Interviewer: The target is a tetratricopeptide repeat protein from Fischerella thermalis, and the binder is a nanobody. Residues are numbered sequentially along each chain as shown, not by an antibody scheme.
The target sequence is: MNRGIAYYRQGKYDLAIADYNQTLSINSKSVDAYINRGIAYRRQGKYKLAIADYHRAISFTNTTCHTAFYQNKSDHT
The starting nanobody is: QVQLQESGGGLVQAGGSLRLSCAASGSSISNYAGGWYRQAPGKQREFVAISLSSGTLYAGSVKGRFTISRDNAKNTVYLQMNSLEPEDTAVYYCNVFNSYADYWGQGTQVTVSA

A model of the two together, with the target as the first chain:
Amino acid sequence: MNRGIAYYRQGKYDLAIADYNQTLSINSKSVDAYINRGIAYRRQGKYKLAIADYHRAISFTNTTCHTAFYQNKSDHT
Amino acid sequence: QVQLQESGGGLVQAGGSLRLSCAASGSSISNYAGGWYRQAPGKQREFVAISLSSGTLYAGSVKGRFTISRDNAKNTVYLQMNSLEPEDTAVYYCNVFNSYADYWGQGTQVTVSA
């Protein structure tokens, strides 16, 4: 995931998405990976894919908290 | 077709609060995802918060301090910003989007002094 963030900051959105996909193949419930992939899809104009990723991220965060994460300190941009 | 106008930005001291408003015109935004992004000088625009029908998401750096909300009757999206830090200084952009369209406001400056 850290390599994907670096690709994103360079404007290399296809490479960023590929690294986020690899993260998700290892951890299919990674909230951070879905958020970051959705952001990259938005930069590519792929809004349907971005919306789907945001919904997935929400589905994995909403089981126990409606206003904030359980002190989850995940840093994502 | 949708026009967005942000307001509520300004200068505030660290620890202070601001509430940003994003008034939409042209069409109802009730079926759109609403969001806020920010851009500091020399940086790429970064995600702050998004509100979808299934819930909300926040960037880790603002979680617990910022709250996105909306009032569909006023066709408006809000960002309540509490416990502001100098690192929050940026132009804040309102955004609404759905599967087919993406609309952005002009931005409002937020400056947080130490």
How does the starting design sit?

Designer: Against the helices of the target, using both CDRs and framework. In CDR2, I50, L52 and L57 cover a greasy patch around the target's Y54 and I58, while S54 hydrogen-bonds to the target's H55. In CDR3, F97 packs among the target's R42, Y47, I51 and Y54, S99 rests on its K48, and D102 forms a salt bridge with its R42. N95 and the framework residue Y37 also hydrogen-bond to that arginine. Two more framework residues complete the contact: F47 against the target's I35 and I39, and Q44 against its R9. The structures and the effects on binding are all a prediction model's reasonable guesses; nobody has measured them.

Interviewer: The starting design is the first baseline. What does S54T in CDR2 do?

Designer: Predicted binding is essentially unchanged, so S54 stays in the baseline. Serine hydrogen-bonds to the target's H55, and threonine keeps that bond while its extra methyl adds some packing on the same histidine. The modelled pose also shifts a little. Since both side chains carry a hydroxyl, the swap probably preserves the chemistry that matters here.

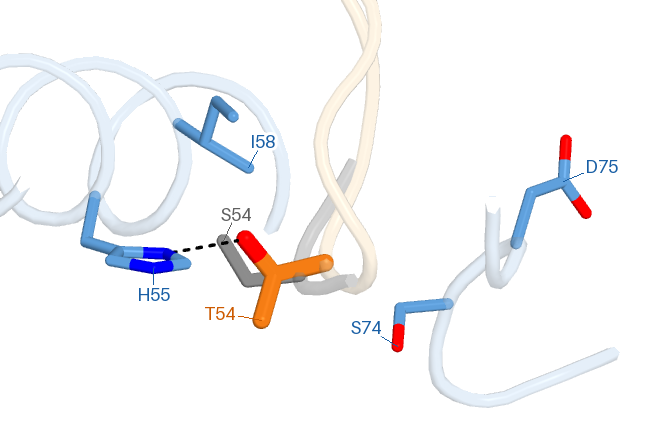
S54T in close-up, with the old side chain gray, the new one orange and target residues H55, I58, S74 and D75 blue. Dashes in these pictures mark polar contacts in a single prediction; some don't hold up in repeat predictions, and the text doesn't count them.

Interviewer: Two positions along in the same loop, T56L?

Designer: Predicted affinity holds level, and the baseline keeps T56. The threonine only grazes the target's I58, and the leucine does no more. A greasier side chain presumably gains little where it has so little target surface to cover.

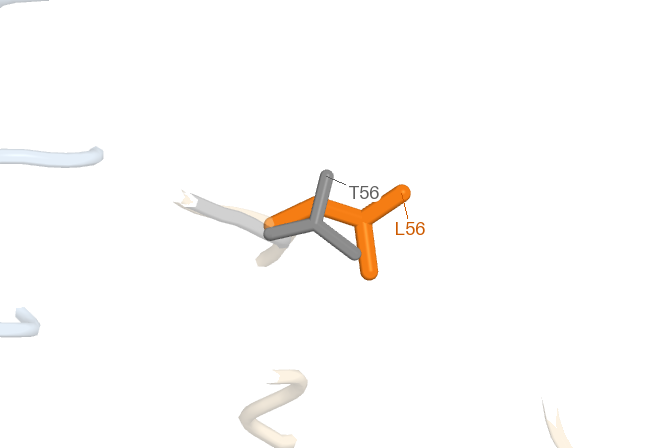
T56L in close-up, with no target residue near enough to be drawn.

Interviewer: Now CDR3, with S99V.

Designer: By the score it is neither superior nor inferior to the baseline, which therefore keeps S99. Serine packs on the target's K48, and valine does the same in a slightly shifted pose. The contact seems to tolerate either a small polar or a small greasy side chain.

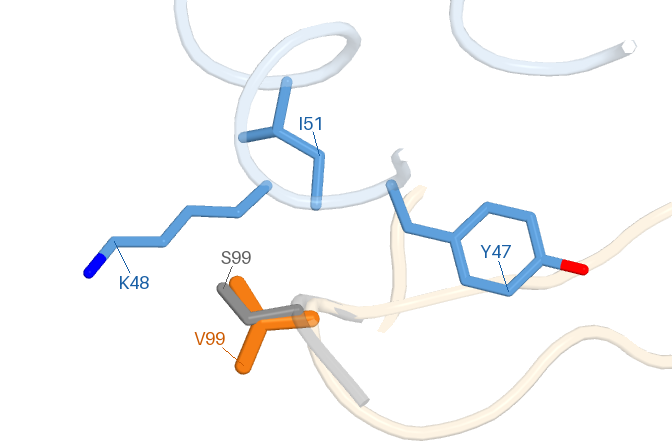
S99V in close-up, beside target residues Y47, K48 and I51.

Interviewer: The following variant makes two changes in and beside CDR2: G55Y and Y58Q.

Designer: Predicted binding is reduced, and neither change is kept. In the baseline, G55 just brushes the target's I58, and Y58 has no steady contact with the target. With both changes the model no longer settles on a reliable placement, so there are no new contacts to read. The bulk of a tyrosine in place of glycine may be hard to fit so close to the target, but the pair can't be separated here.

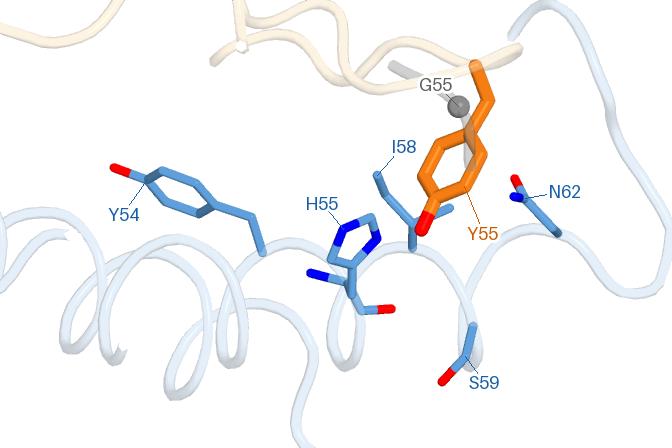
G55Y laid onto the baseline's pose, near target residues Y54, H55, I58, S59 and N62.

Interviewer: Another pair, this time split between the loops: S54R in CDR2 and F97L in CDR3.

Designer: This variant is superior by the score, so R54 and L97 both enter the baseline. R54 gives up serine's hydrogen bond to the target's H55 but packs on that histidine. L97 touches the same four target residues as the phenylalanine did: R42, Y47, I51 and Y54. Around the target's R42, the hydrogen bonds from Y37 and N95 disappear, while framework W104 now packs against it. The gain belongs to the pair, and these contacts don't say which change earns it.

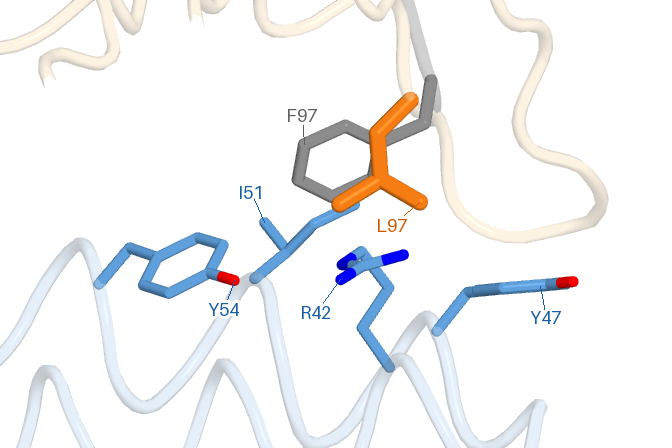
F97L in close-up, among target residues R42, Y47, I51 and Y54.

Interviewer: With L97 in the baseline, what about L97D?

Designer: Predicted affinity falls sharply, and L97 stays. The leucine sits against the target's R42, Y47, I51 and Y54; with aspartate, the model finds no dependable pose. Although R42 could welcome a negative charge, the site also includes an isoleucine and two tyrosines, so a small charged group probably can't replace the lost greasy contact.

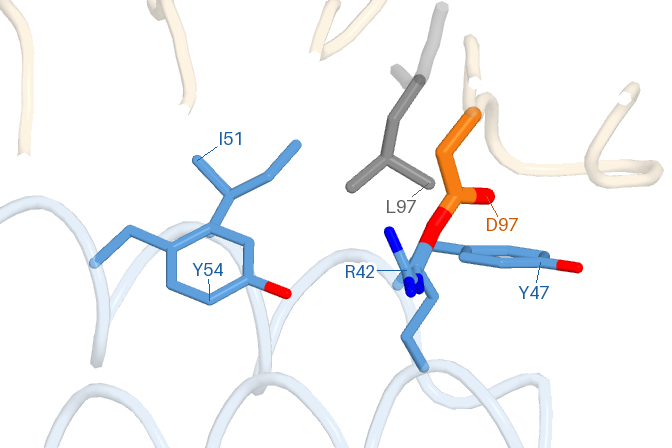
L97D in close-up, with target residues R42, Y47, I51 and Y54.

Interviewer: D102E, further along CDR3, keeps the charge and lengthens the side chain.

Designer: Predicted binding is greatly improved, and E102 joins the baseline. The aspartate makes a salt bridge with the target's R42, and both hydrogen-bonds to and packs on its Y47. Glutamate loses the hydrogen bond to Y47 but keeps the salt bridge and packs on both residues. The hydrogen bond from Y37 to R42 also returns. A plausible reading is that the longer side chain covers the arginine better while still pairing with its charge.

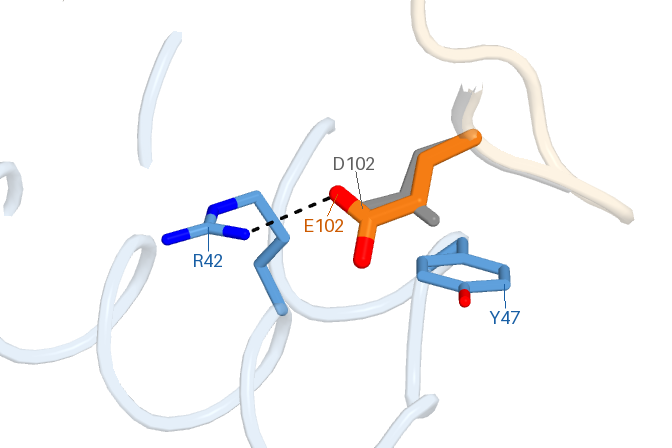
D102E in close-up, beside target residues R42 and Y47.

Interviewer: And E102G, at the same position?

Designer: Predicted affinity drops by a large margin, so the baseline keeps E102. Its salt bridge with the target's R42 and its packing on R42 and Y47 have no counterpart, because the glycine variant gives no trustworthy pose. Glycine has neither charge nor side chain to offer the arginine, which is the likely reason.

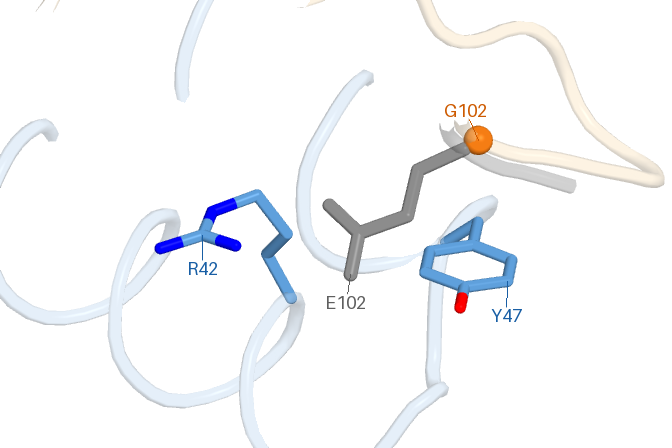
E102G laid onto the baseline's pose, near target residues R42 and Y47.

Interviewer: Back to CDR2, where L52T puts a polar side chain in place of a greasy one.

Designer: Predicted binding is improved, and T52 is carried forward. The leucine packs on the target's Y54, H55 and I58. Threonine lets go of Y54, but it still packs on H55 and I58 and adds a hydrogen bond to H55. Neighbouring R54 now hydrogen-bonds to that histidine too. The inference is that polar contact with H55 is worth more here than the greasy contact given up.

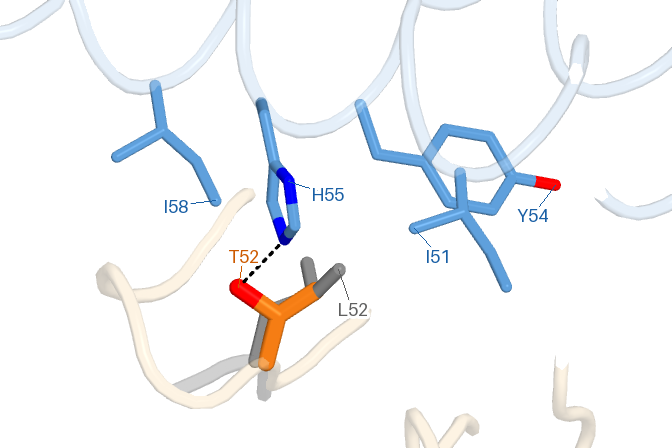
L52T in close-up, around target residues I51, Y54, H55 and I58.

Interviewer: L97F brings back the starting residue at 97, now in the updated baseline.

Designer: It is inferior by a wide margin, and L97 remains. In this baseline the leucine packs on the target's R42, Y47 and I51. Phenylalanine touches R42, I51 and Y54 instead, losing Y47; the pose shifts, and W104 no longer packs on R42. The larger aromatic ring probably disturbs the arrangement around that arginine. This supports leucine at 97 in the present background, though it doesn't prove that F97L alone produced the earlier gain.

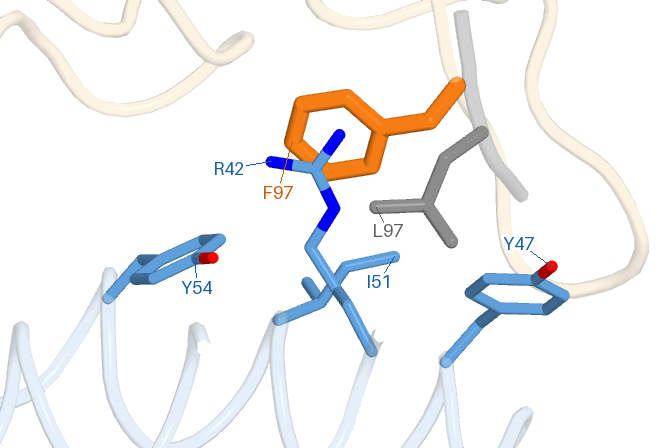
L97F in close-up, with target residues R42, Y47, I51 and Y54.

Interviewer: Two changes in CDR3 together: N98K and A101L.

Designer: Predicted affinity falls heavily, and the baseline keeps N98 and A101. N98 only skims the target's Y47 and I51, and A101 only skims Y47. Both replacements show the same faint contacts, so the contacts don't explain the loss, and nothing tells the two changes apart.

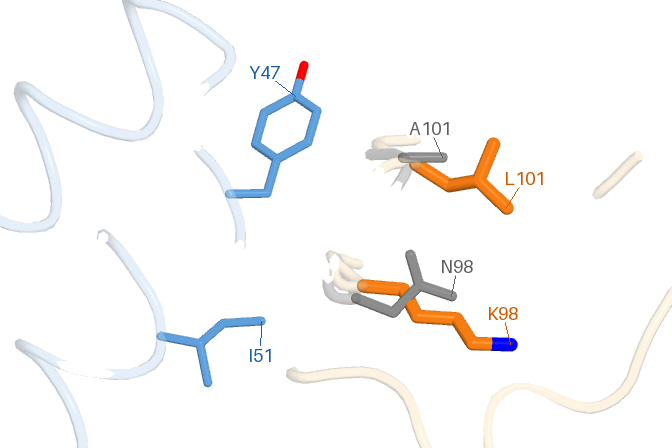
N98K and A101L in close-up, near target residues Y47 and I51.

Interviewer: What does S99P do, at the position where valine was tried?

Designer: Predicted binding is practically unchanged, and S99 stays. Serine packs on the target's K48; proline does too, and reaches I51 as well. That extra greasy contact is apparently too minor to move the prediction.

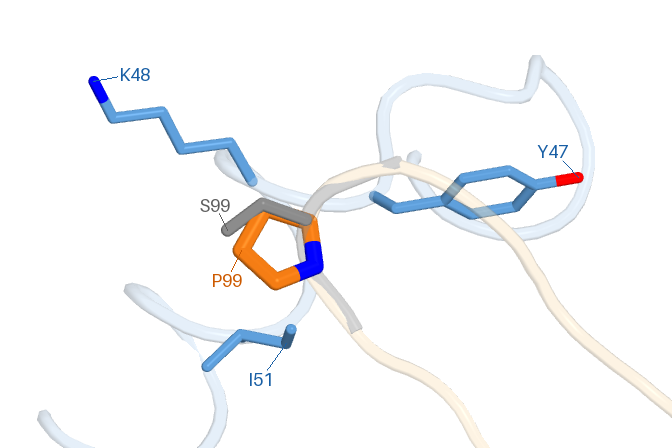
S99P in close-up, beside target residues Y47, K48 and I51.

Interviewer: The next variant combines L57W in CDR2 with E102D in CDR3.

Designer: It scores far below the baseline, so L57 and E102 both stay. L57 packs on the target's I35, Y54, A57 and I58, while E102 holds its salt bridge with R42 and packs on R42 and Y47. The variant has no pose firm enough to show what replaces them. Tryptophan may be too large for the space leucine fills, and the shorter aspartate may also cost something, but the blame can't be divided.

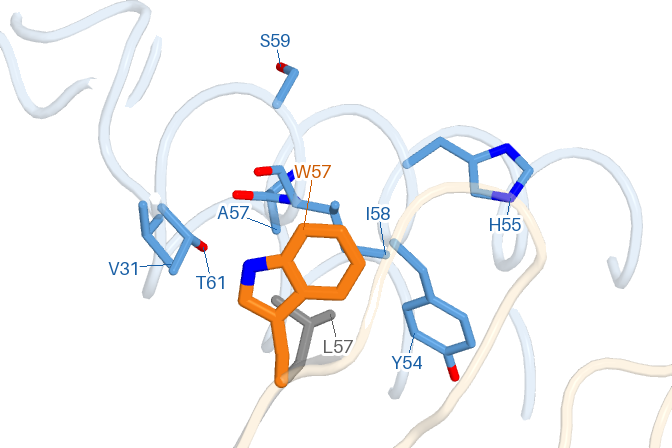
L57W laid onto the baseline's pose, near target residues V31, Y54, H55, A57, I58, S59 and T61.

Interviewer: G55V, then, as a single change in CDR2.

Designer: Predicted affinity falls steeply, and G55 is retained. The glycine barely meets the target's I58, and with valine the model can't place the binder with confidence. As little contact is at stake, the added bulk, or the loss of glycine's flexibility, is a more likely cause than a missing interaction.

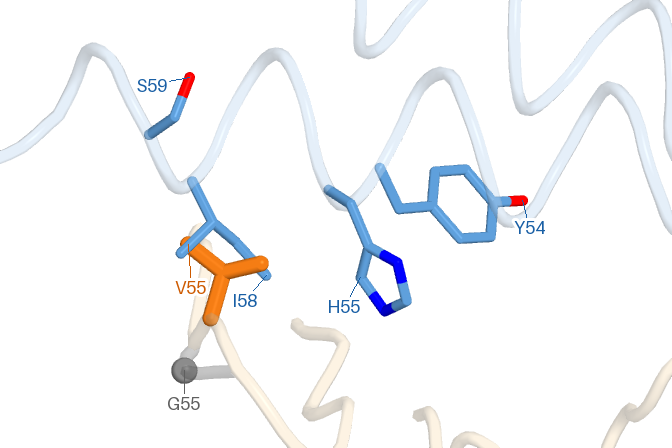
G55V laid onto the baseline's pose, near target residues Y54, H55, I58 and S59.

Interviewer: N95L, at the start of CDR3?

Designer: Predicted binding is strongly reduced, and N95 stays. In this baseline the asparagine has only a slight contact with the target's R42, and leucine has the same. Leucine does remove a polar group near a charged residue, but the listed contacts don't account for so large a drop.

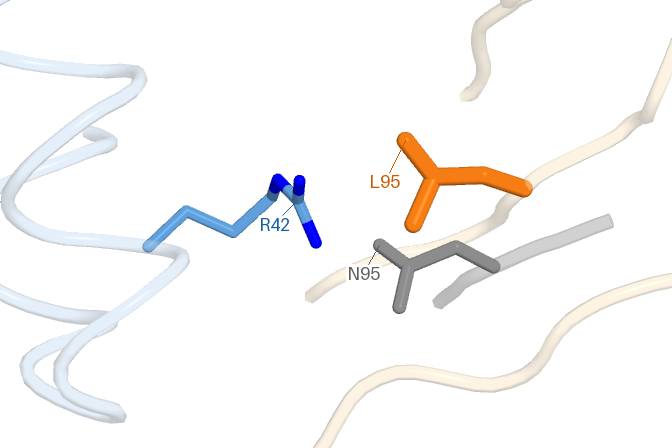
N95L in close-up, beside target residue R42.

Interviewer: And L97V together with Y100R?

Designer: The pair is far inferior by the score, and the baseline keeps L97 and Y100. Valine packs only on the target's Y47, where leucine also reaches R42 and I51. Y100 lightly touches Y47 and K48; arginine keeps just the touch on Y47. Valine's smaller size fits the lost packing, but the two changes come together, so neither can be held solely responsible.

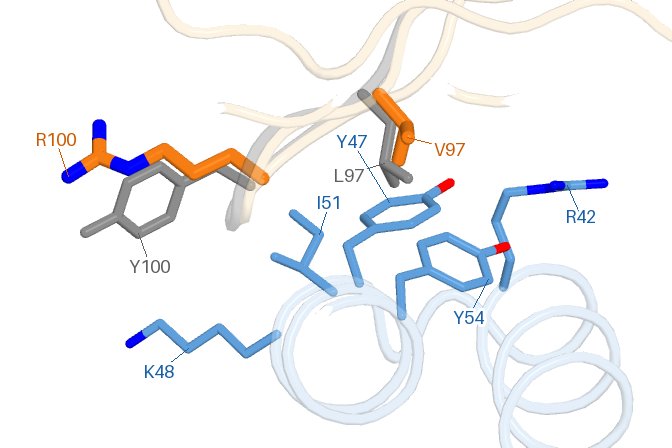
L97V and Y100R in close-up, with target residues R42, Y47, K48, I51 and Y54.

Interviewer: Which design stands as the overall best?

Designer: The baseline with R54, T52, L97 and E102, whose predicted affinity is far above that of the starting design. Its modelled interface is confident.
The final sequence is: QVQLQESGGGLVQAGGSLRLSCAASGSSISNYAGGWYRQAPGKQREFVAISTSRGTLYAGSVKGRFTISRDNAKNTVYLQMNSLEPEDTAVYYCNVLNSYAEYWGQGTQVTVSA

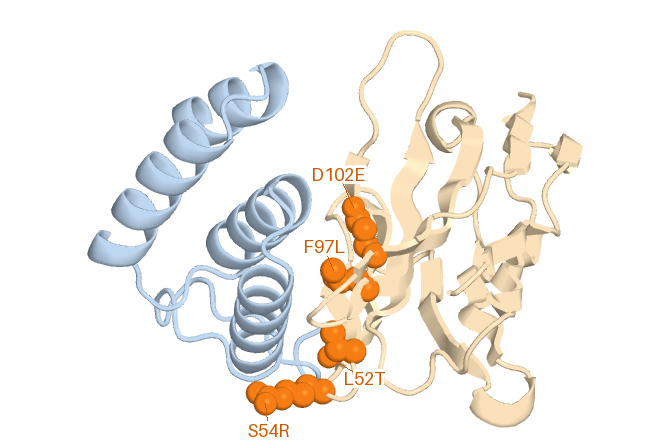
The whole final complex, with the target pale blue, the binder pale orange and the side chains that differ from the start shown as orange spheres.

Interviewer: So what does this target want from a binder?

Designer: The predictions favor a negative charge facing the target's R42, with enough length to pack there as well: glutamate at 102 beats aspartate, and glycine fares badly. Beside it, position 97 favors a mid-sized greasy side chain. Leucine outdoes phenylalanine and aspartate in the later baselines, and valine also looks poor, though only alongside Y100R.

Around the target's H55, polar side chains that can hydrogen-bond seem to suit. T52 has direct support; R54 arrived with F97L, so its own share is uncertain. L57, I50 and F47 supply the greasy contact with the target's I35, I39, Y54 and I58, and replacing L57 with tryptophan is doubtful, since that was seen only with E102D.

G55 is best left small, and N95 left alone, even though its contacts don't show why. Position 99 is forgiving: serine, valine and proline come out alike against the target's K48. The broader lesson is to match charge and size at the residues that carry the interface, and not to assume that a position with faint contacts is free to change.